Side-chain recognition between a minibinder and Orenia rubrerythrin

Target, rubrerythrin from Orenia (possibly a single domain of it): MNIYDFAIDFEQENKDYYEECAKQTRDSNLKRIFNYLAKEERRHEEIVKKLKQEEEVAEIESDILPKAAEVFKEIAKDISVNSEKPVQEDVNLYRKAVEMERSSYNFYQQKAEEVDNPVIQEAFLKLAKEEKRHEIIMDNIVEHLERPLNWIEDAEFNHLDEY

Starting minibinder, 84 residues: SEDDDEALEQWYTLRVDFLAHLIPGLKEEIDYLRRRIEAGESSARENRKFRTALVMLPKAQAEHRYYQARLDAVRYRLYLYRNQ

A model of the two together, with the target as the first chain:
């Protein structure tokens, strides 16, 4: 199997996955993050296509972490959302994205060690680092969705116990 | 490893920044809702939000301290890696 075709395929699948997340979420801030991630996976697909054709590639490193951080800041400032039960979100869908990115990271790390061309090797290591950043963002989304709910449920439990 | 600690630093930074912005917002909401309750103008929904925010604020503050300490520790380890 051609390693470039395999990578192109999973980058397309990752893009499609984030596009579906963007369609399903009712949270406009999460939709923004998912759209950023979908664009990054499309960019990764184009990078791998150029690597396959032995063409020069543009800067691989992205600004995805600062962009996500700005969205998280906006989520934190939305007082009405943070003091009520979160809008129902399919957290399992986002946990699958964490695993998806972890698999993408592991692929690029492993293949970087197997290729002889140092230009390709460096490109794969940079792509692996980008997929780790996507994993970190998705881990933070899962934490955000679960943490406020747990805190709200604790408040409700404490009041019930008093009576 | 250094790569593991770089990923941890990024994760903790996102979490710490989130909590640093959440905490002032919870304080403002508590103050606003207290004023409405004391004026006799609050709804049942607002009363529940007030009680929830009172539980959430100390939890958020404790987690902010915890993750800040974890972030400081990771940054120190990274400093050591990069300086021998």
């Amino acid at each position: 199997m051609n390693i470039y075709d395999f990578a192109i395929d999973f980058e397309q699948e990752n893009k499609d996955y984030y596009e579906e997340c963007a369609k399903q979420t009712r949270d406009s801030n999460l939709k923004r993050i998912f759209n950023y991630l979908a664009k990054e996976e499309r960019r990764h697909e184009e990078i791998v296509k150029k690597l396959k054709q032995e063409e020069e590639v543009a800067e691989i490193e992205s600004d995805i972490l600062p962009k996500a951080a700005e969205v998280f800041k906006e989520i934190a400032k939305d007082i009405s959302v943070n003091s009520e039960k979160p809008v129902q979100e399919d957290v399992n869908l986002y946990r699958k994205a964490v695993e998806m990115e972890r698999s993408s990271y592991n692929f690029y790390q492993q293949k970087a060690e197997e290729v002889d061309n140092p230009v390709i090797q460096e490109a794969f290591l940079k792509l692996a680092k980008e997929e780790k950043r996507h994993e970190i963002i998705m881990d933070n989304i899962v934490e955000h969705l679960e943490r406020p709910l747990n805190w709200i449920e604790d408040a409700e439990f404490n009041h019930l116990d008093e009576y | 490893s250094e790569d593991d600690d770089e990923a941890l630093e990024q994760w903790y930074t996102l979490r710490v920044d989130f909590l640093a912005h959440l905490i002032p917002g919870l304080k403002e909401e508590i103050d606003y809702l207290r004023r409405r309750i004391e004026a006799g103008e609050s709804s049942a929904r607002e009363n529940r939000k007030f009680r929830t925010a009172l539980v959430m604020l100390p939890k958020a503050q404790a987690e902010h301290r915890y993750y800040q300490a974890r972030l400081d520790a990771v940054r120190y380890r990274l400093y050591l890696y990069r300086n021998q």

The site was largely helical, spanning target residues L65 to E84 and K129 to A155. Binder helix 1 laid W11, L14, R15 and F18 across a surface that included the target's F72, I136, N140 and H144, while helix 2 approached its E84, R147 and W151. All structures and binding effects described here were predicted by computation, and none was measured. Each mutant was compared with the parent sequence, meaning the best design up to that point, and every substitution was in the binder.

1. With W11Y and L14D in helix 1, predicted affinity was far lower. W11 had covered target I136, D139, N140 and E143, while L14 had rested against target A69, F72 and N140. The mutant could not be placed reliably. Burying a carboxylate beside a phenyl ring was a plausible cost, though inseparable from that of shrinking the indole.

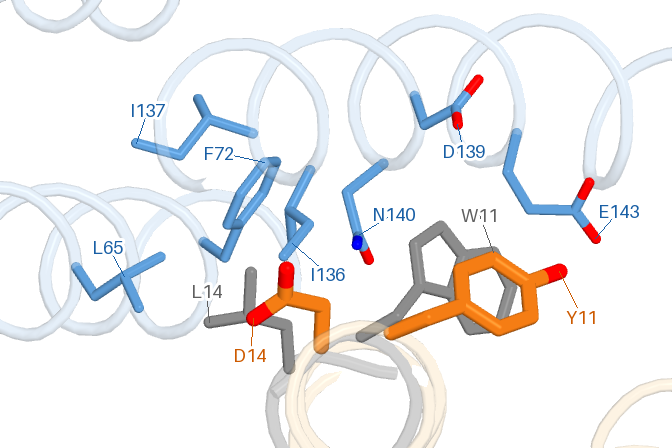
W11Y and L14D laid onto the parent pose near target F72, I136 and N140, with old side chains gray, new ones orange and target residues blue. Dashes in these pictures mark polar contacts in a single prediction; some don't hold up in repeat predictions, and the text doesn't count them.

2. The helix 2 mutant K49D, K59Q was predicted to bind much more tightly. K49 had lain against target E84, whereas D49 only grazed S83. Q59 kept the lysine's contact with target W151 but lost its salt bridge to D154, and the bridge from binder R45 to target E84 also disappeared. Meanwhile binder W11 and R15 gained hydrogen bonds to target D139 and H144, respectively, and binder M56 reached target I152. Better overall seating may have outweighed the lost ion pairs. This mutant became the parent sequence.

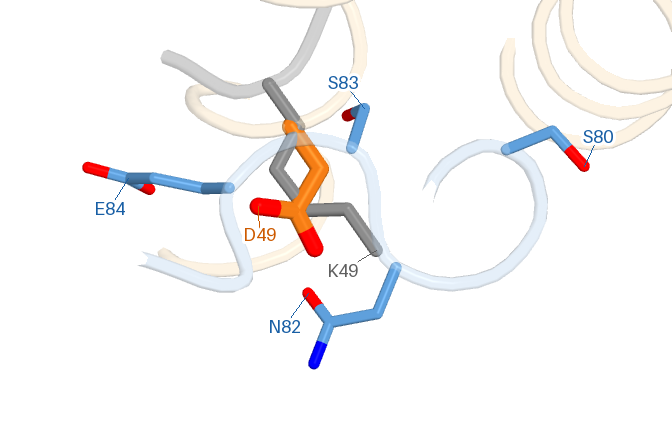
K49D beside target S80, N82, S83 and E84.

3. F18Y in helix 1 and T52S in helix 2 gave much lower predicted affinity. F18 had sat among target F72, I75, A76, I79 and H144, and T52 against target S83 and I152. No dependable complex emerged. A hydroxyl may have been unwelcome in the mostly apolar pocket, and serine lacked threonine's methyl group for packing.

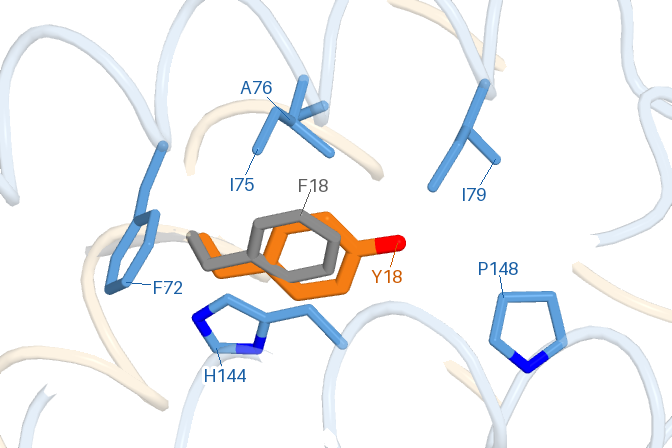
F18Y laid onto the parent pose among target F72, I75, A76, I79 and H144.

4. The mutant carrying L22Y and L26M, both in helix 1, was predicted to bind far more weakly. L22 had fitted against target I79, S80 and W151, with L26 also meeting S80. The new arrangement was uncertain, but a rigid phenol might have crowded the space where these two target segments converged.

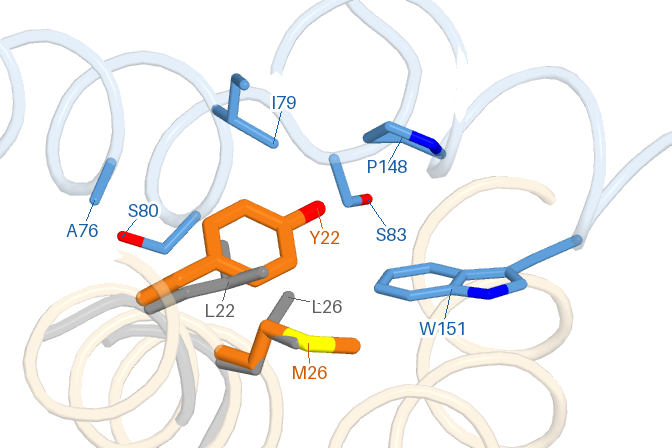
L22Y and L26M superimposed on the parent pose near target I79, S80 and W151.

5. Pairing R15K in helix 1 with A53L in helix 2 lowered predicted affinity sharply. R15 had made a backbone hydrogen bond with target N140 and another hydrogen bond with H144, while A53 had no lasting partner on the target. The mutant's placement was unreliable. Lysine may have failed to replace the branched guanidinium donor, or leucine may have disturbed the binder's own packing.

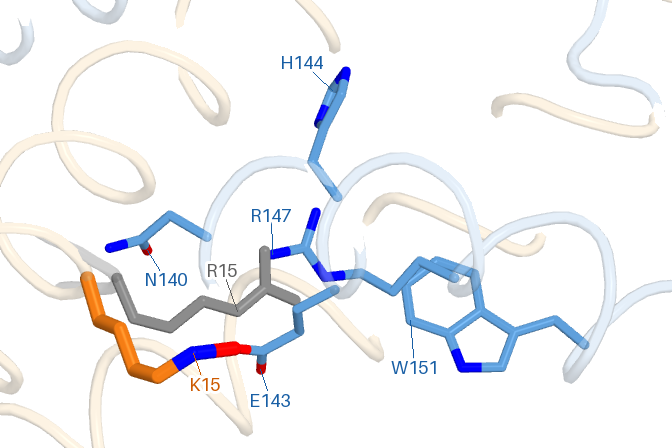
R15K near target N140, E143, H144 and R147.

6. For L14K in helix 1 with Q59L in helix 2, predicted affinity was far lower. L14 had nestled among target A69, F72, I137 and N140, and Q59 had leaned on target W151. The new contacts could not be established, but stripping water from a lysine in the largely hydrophobic hollow was a likely penalty.

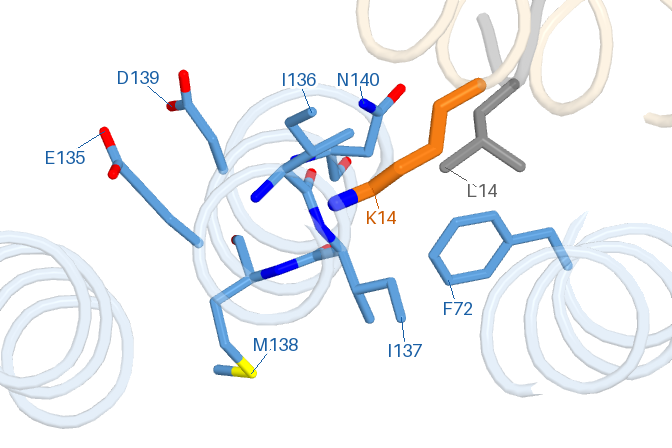
L14K laid onto the parent pose near target F72, I137 and N140.

7. L14M and L22F in helix 1 yielded a mutant predicted to bind much more weakly. M14 kept target A69 and F72 and reached A68, but left I137 and N140. F22 held target I79 and W151, while both it and binder L26 lost target S80. Binder R15 also lost its backbone hydrogen bond with target N140. Since both substitutions preserved hydrophobicity, shape seemed to matter.

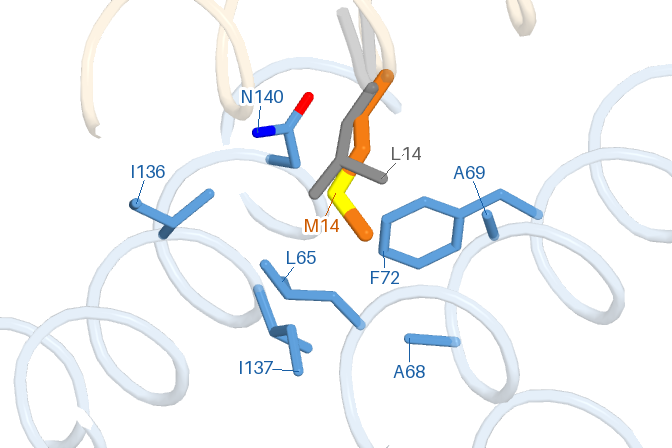
L14M among target A68, A69, F72, I137 and N140.

8. After W11H in helix 1 and Q59I in helix 2, predicted affinity was much lower. H11 hydrogen-bonded to target N140 but gave up the indole's broad packing and its bond to target D139. I59 still met target W151, although binder R15 lost its hydrogen bonds and binder M56 left target I152. The small imidazole probably covered too little surface.

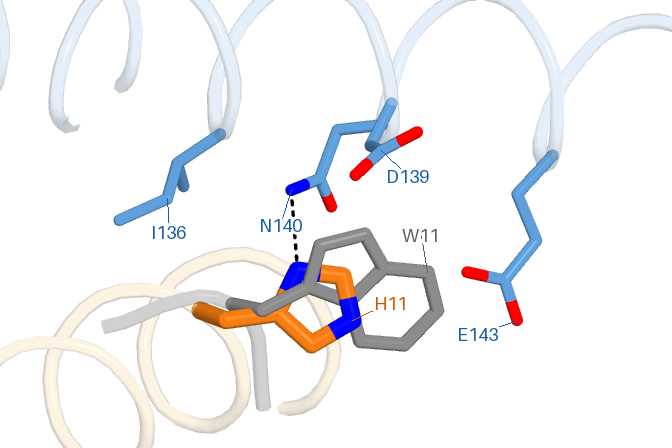
W11H against target I136, D139, N140 and E143.

9. The adjacent helix 1 substitutions L14T and R15T made predicted affinity far lower. The binder adopted a different pose, with T14 against target F72 and K73, and T15 merely brushing F72 and R147. Short, beta-branched threonines probably could neither fill leucine's space nor reach arginine's partners, and they are also less suited to a helix.

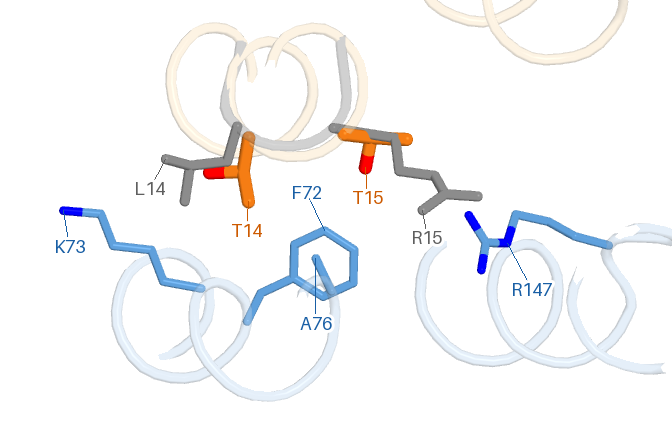
L14T and R15T near target F72, K73, A76 and R147, with the parent binder laid onto the new pose.

10. With G25Y in helix 1 and Q59W in helix 2, the design was predicted to bind far more weakly. G25 had only skimmed target S80, and Q59 had lain on target W151. Either large ring might have obstructed the approach of the helices, but no trustworthy model of the complex was available to show this.

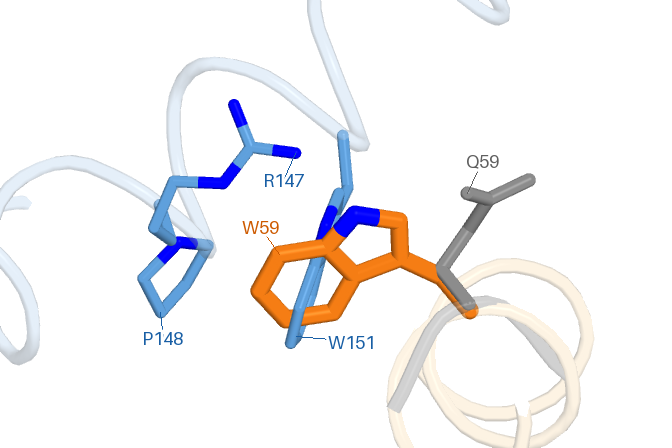
Q59W superimposed on the parent pose beside target R147, P148 and W151.

11. E29D in helix 1 and Y67A in helix 2 left predicted affinity essentially unchanged. D29 retained contact with target V81 and added a hydrogen bond to its backbone, while A67 gave up a marginal contact with target E143. Binder W11 gained a backbone hydrogen bond with target N140. These changes were apparently small or offsetting, and the parent sequence was kept.

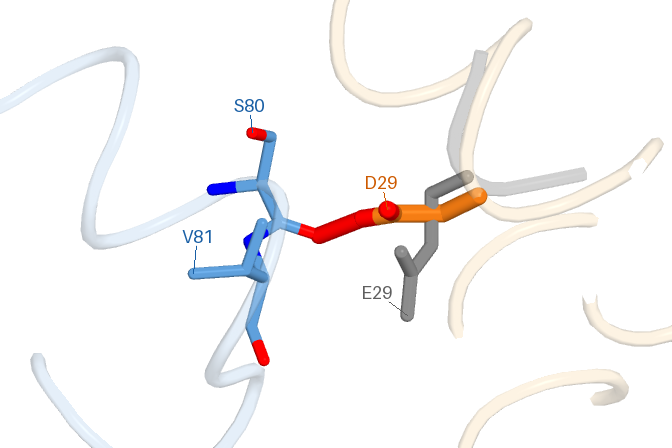
E29D beside target S80 and V81.

12. Combining H21Q in helix 1 with T52S in helix 2 gave much lower predicted affinity. Q21 lost the histidine's contact with target K73, and S52 left target S83 and scarcely reached I152. The hydrogen bond from binder W11 to target D139 also vanished. Both mutants containing T52S had now fared poorly, suggesting a role for the methyl group, although neither isolated it.

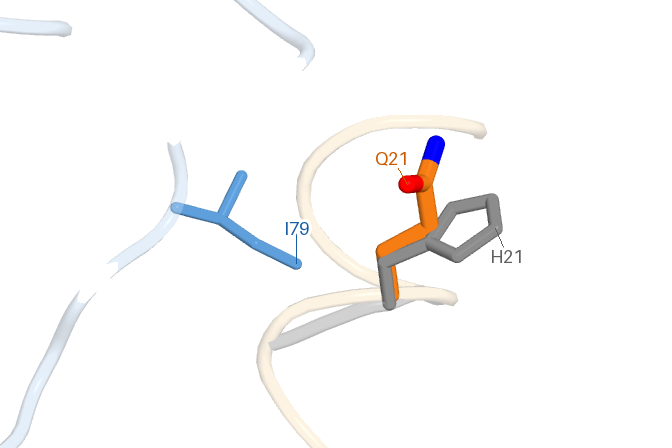
H21Q near target I79, with the parent binder laid onto the new pose.

13. The mutant with E29Q in helix 1 and E63D in helix 2 was predicted to bind more tightly. Q29 stayed against target V81 and hydrogen-bonded to its backbone, a role suited to a neutral amide. The shorter D63 lost contact with target W151 but kept the salt bridge to R147, still near the like charge of E143. Binder Y67 gained a hydrogen bond to target E143, and binder W11 a backbone one with target N140. The added polar contacts may have helped, though neither substitution could be credited alone. Both entered the parent sequence.

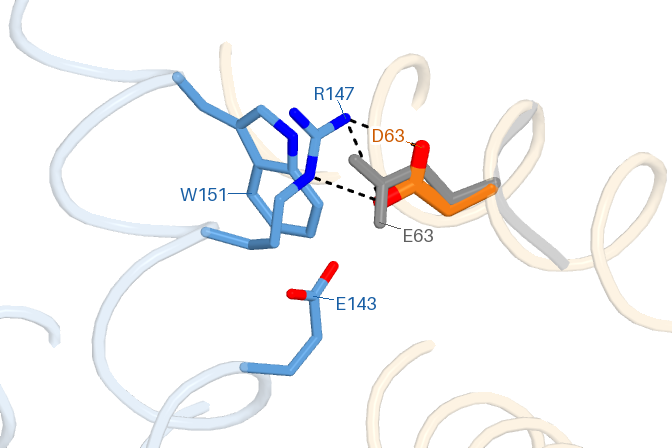
E63D among target E143, R147 and W151.

14. For W11F in helix 1 and T52V in helix 2, predicted affinity was far lower. F11 still touched target I136, D139 and N140, but lost E143 and the hydrogen bonds to D139 and N140. V52 preserved threonine's contacts with target S83 and I152. Suspicion therefore fell mainly on phenylalanine, which lacks the breadth and the NH donor of an indole.

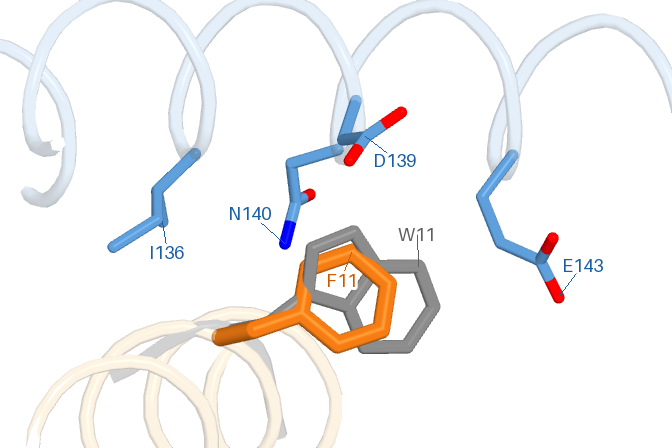
W11F against target I136, D139, N140 and E143.

15. L14F in helix 1 together with R45A in helix 2 produced a design predicted to bind much more weakly. F14 added target L65 and A68 to leucine's contacts, while A45 lost a hydrogen bond to target N82. Binder W11 and R15 lost their backbone bonds with target N140, and R15 its bond to target H144. The larger ring may have wedged helix 1 away from these polar partners.

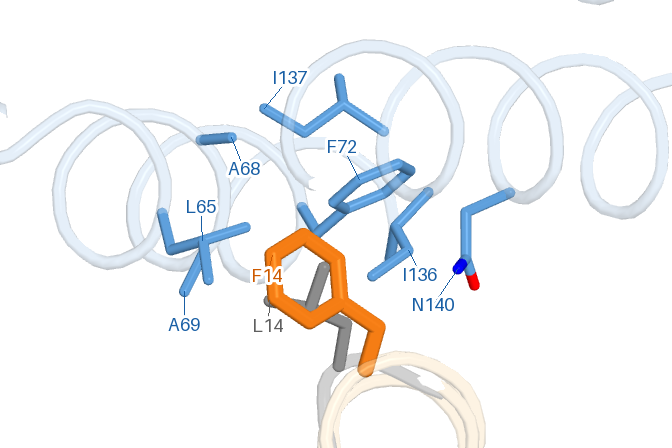
L14F among target L65, A68, A69, F72 and N140.

16. H21L in helix 1 and M56D in helix 2 lowered predicted affinity greatly. L21 maintained the contact with target K73. M56 had filled a niche formed by target P148, W151 and I152, whereas D56 only glanced off L149, and the backbone hydrogen bonds with target N140 were lost. A short, charged side chain was probably a poor match for that apolar niche.

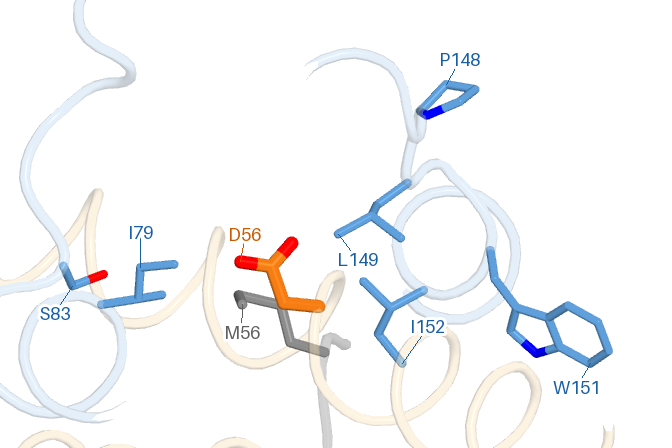
M56D near target P148, L149, W151 and I152.

17. With A7S in helix 1 and Q59N in helix 2, predicted affinity stayed about the same. S7 still met target K132, and N59 target W151. Binder R15 gained a salt bridge to target E143, while binder E6 lost one to target K129 and binder W11 lost its backbone bond with target N140. The exchanges seemed to balance, and neither substitution was carried forward.

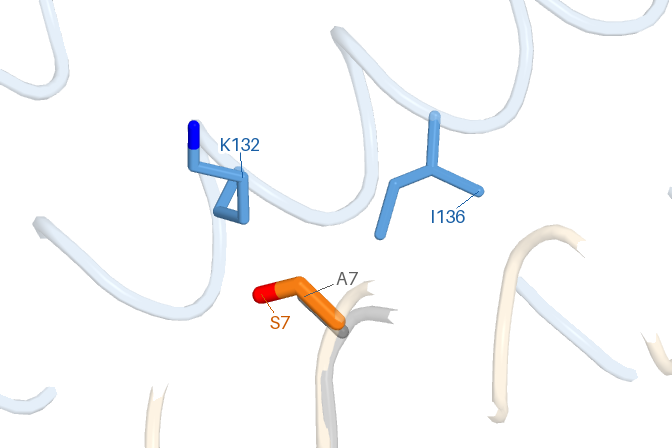
A7S beside target K132 and I136.

18. The mutant bearing L22F in helix 1 and D63L in helix 2 was predicted to bind far more weakly. F22 retained target I79 and W151 but lost A76 and S80. L63 touched target R147 without being able to pair with its charge. Binder R15 traded its backbone bond with target N140 for another hydrogen bond to that residue and lost its bond to target H144. Both the altered fit and the missing salt bridge may have contributed.

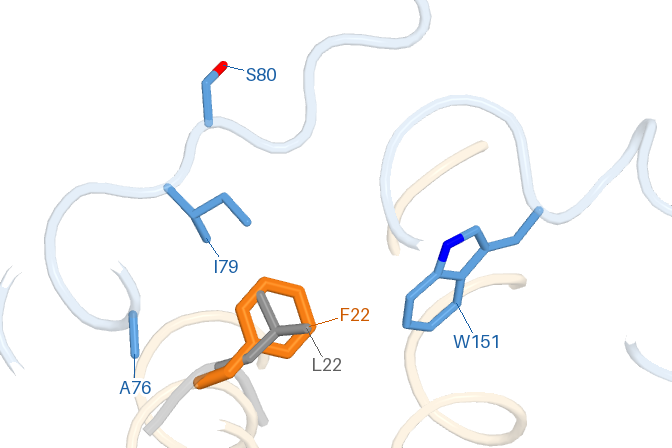
L22F among target A76, I79, S80 and W151.

The best design was mutant 13, which carried E29Q, K49D, K59Q and E63D. Its interface was modelled with confidence, and it was predicted to bind much more tightly than the starting design.

Final sequence: SEDDDEALEQWYTLRVDFLAHLIPGLKEQIDYLRRRIEAGESSARENRDFRTALVMLPQAQADHRYYQARLDAVRYRLYLYRNQ

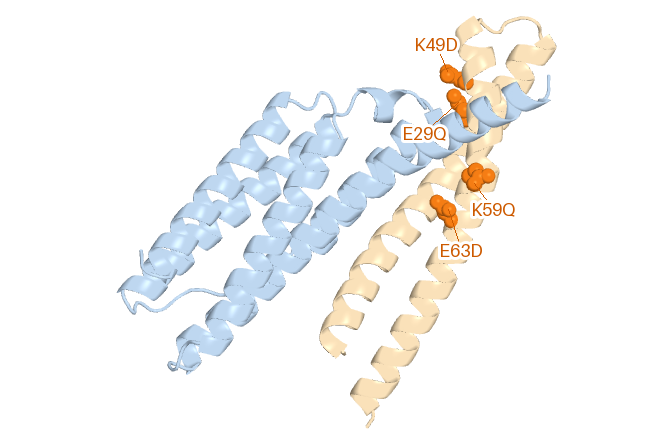
The final complex, with the target pale blue, the binder pale orange and the side chains that differ from the start as orange spheres.

Because substitutions came in pairs, the preferences of single positions remained inferences. On binder helix 1, the predictions favored a broad, hydrogen-bonding indole at 11 over target I136 and D139, leucine at 14 against target A69 and F72, and arginine at 15 reaching target N140 and H144. Further along, they favored an unsubstituted phenyl ring at 18 beside target F72 and I75, and leucine at 22 between target I79 and W151. On helix 2, they favored threonine at 52 against target I152, a long apolar side chain at 56 for the target's P148, W151 and I152 niche, and a carboxylate at 63 opposite target R147.

Predicted gains came from polar adjustments around this core: neutral amides at binder positions 29 and 59, aspartate in place of lysine at 49, and a shorter acid at 63. The predictions argued against charges at 14 or 56, smaller rings at 11, and aromatic bulk at 14 or 22, particularly where a new side chain came at the expense of the hydrogen bonds around target N140 and H144.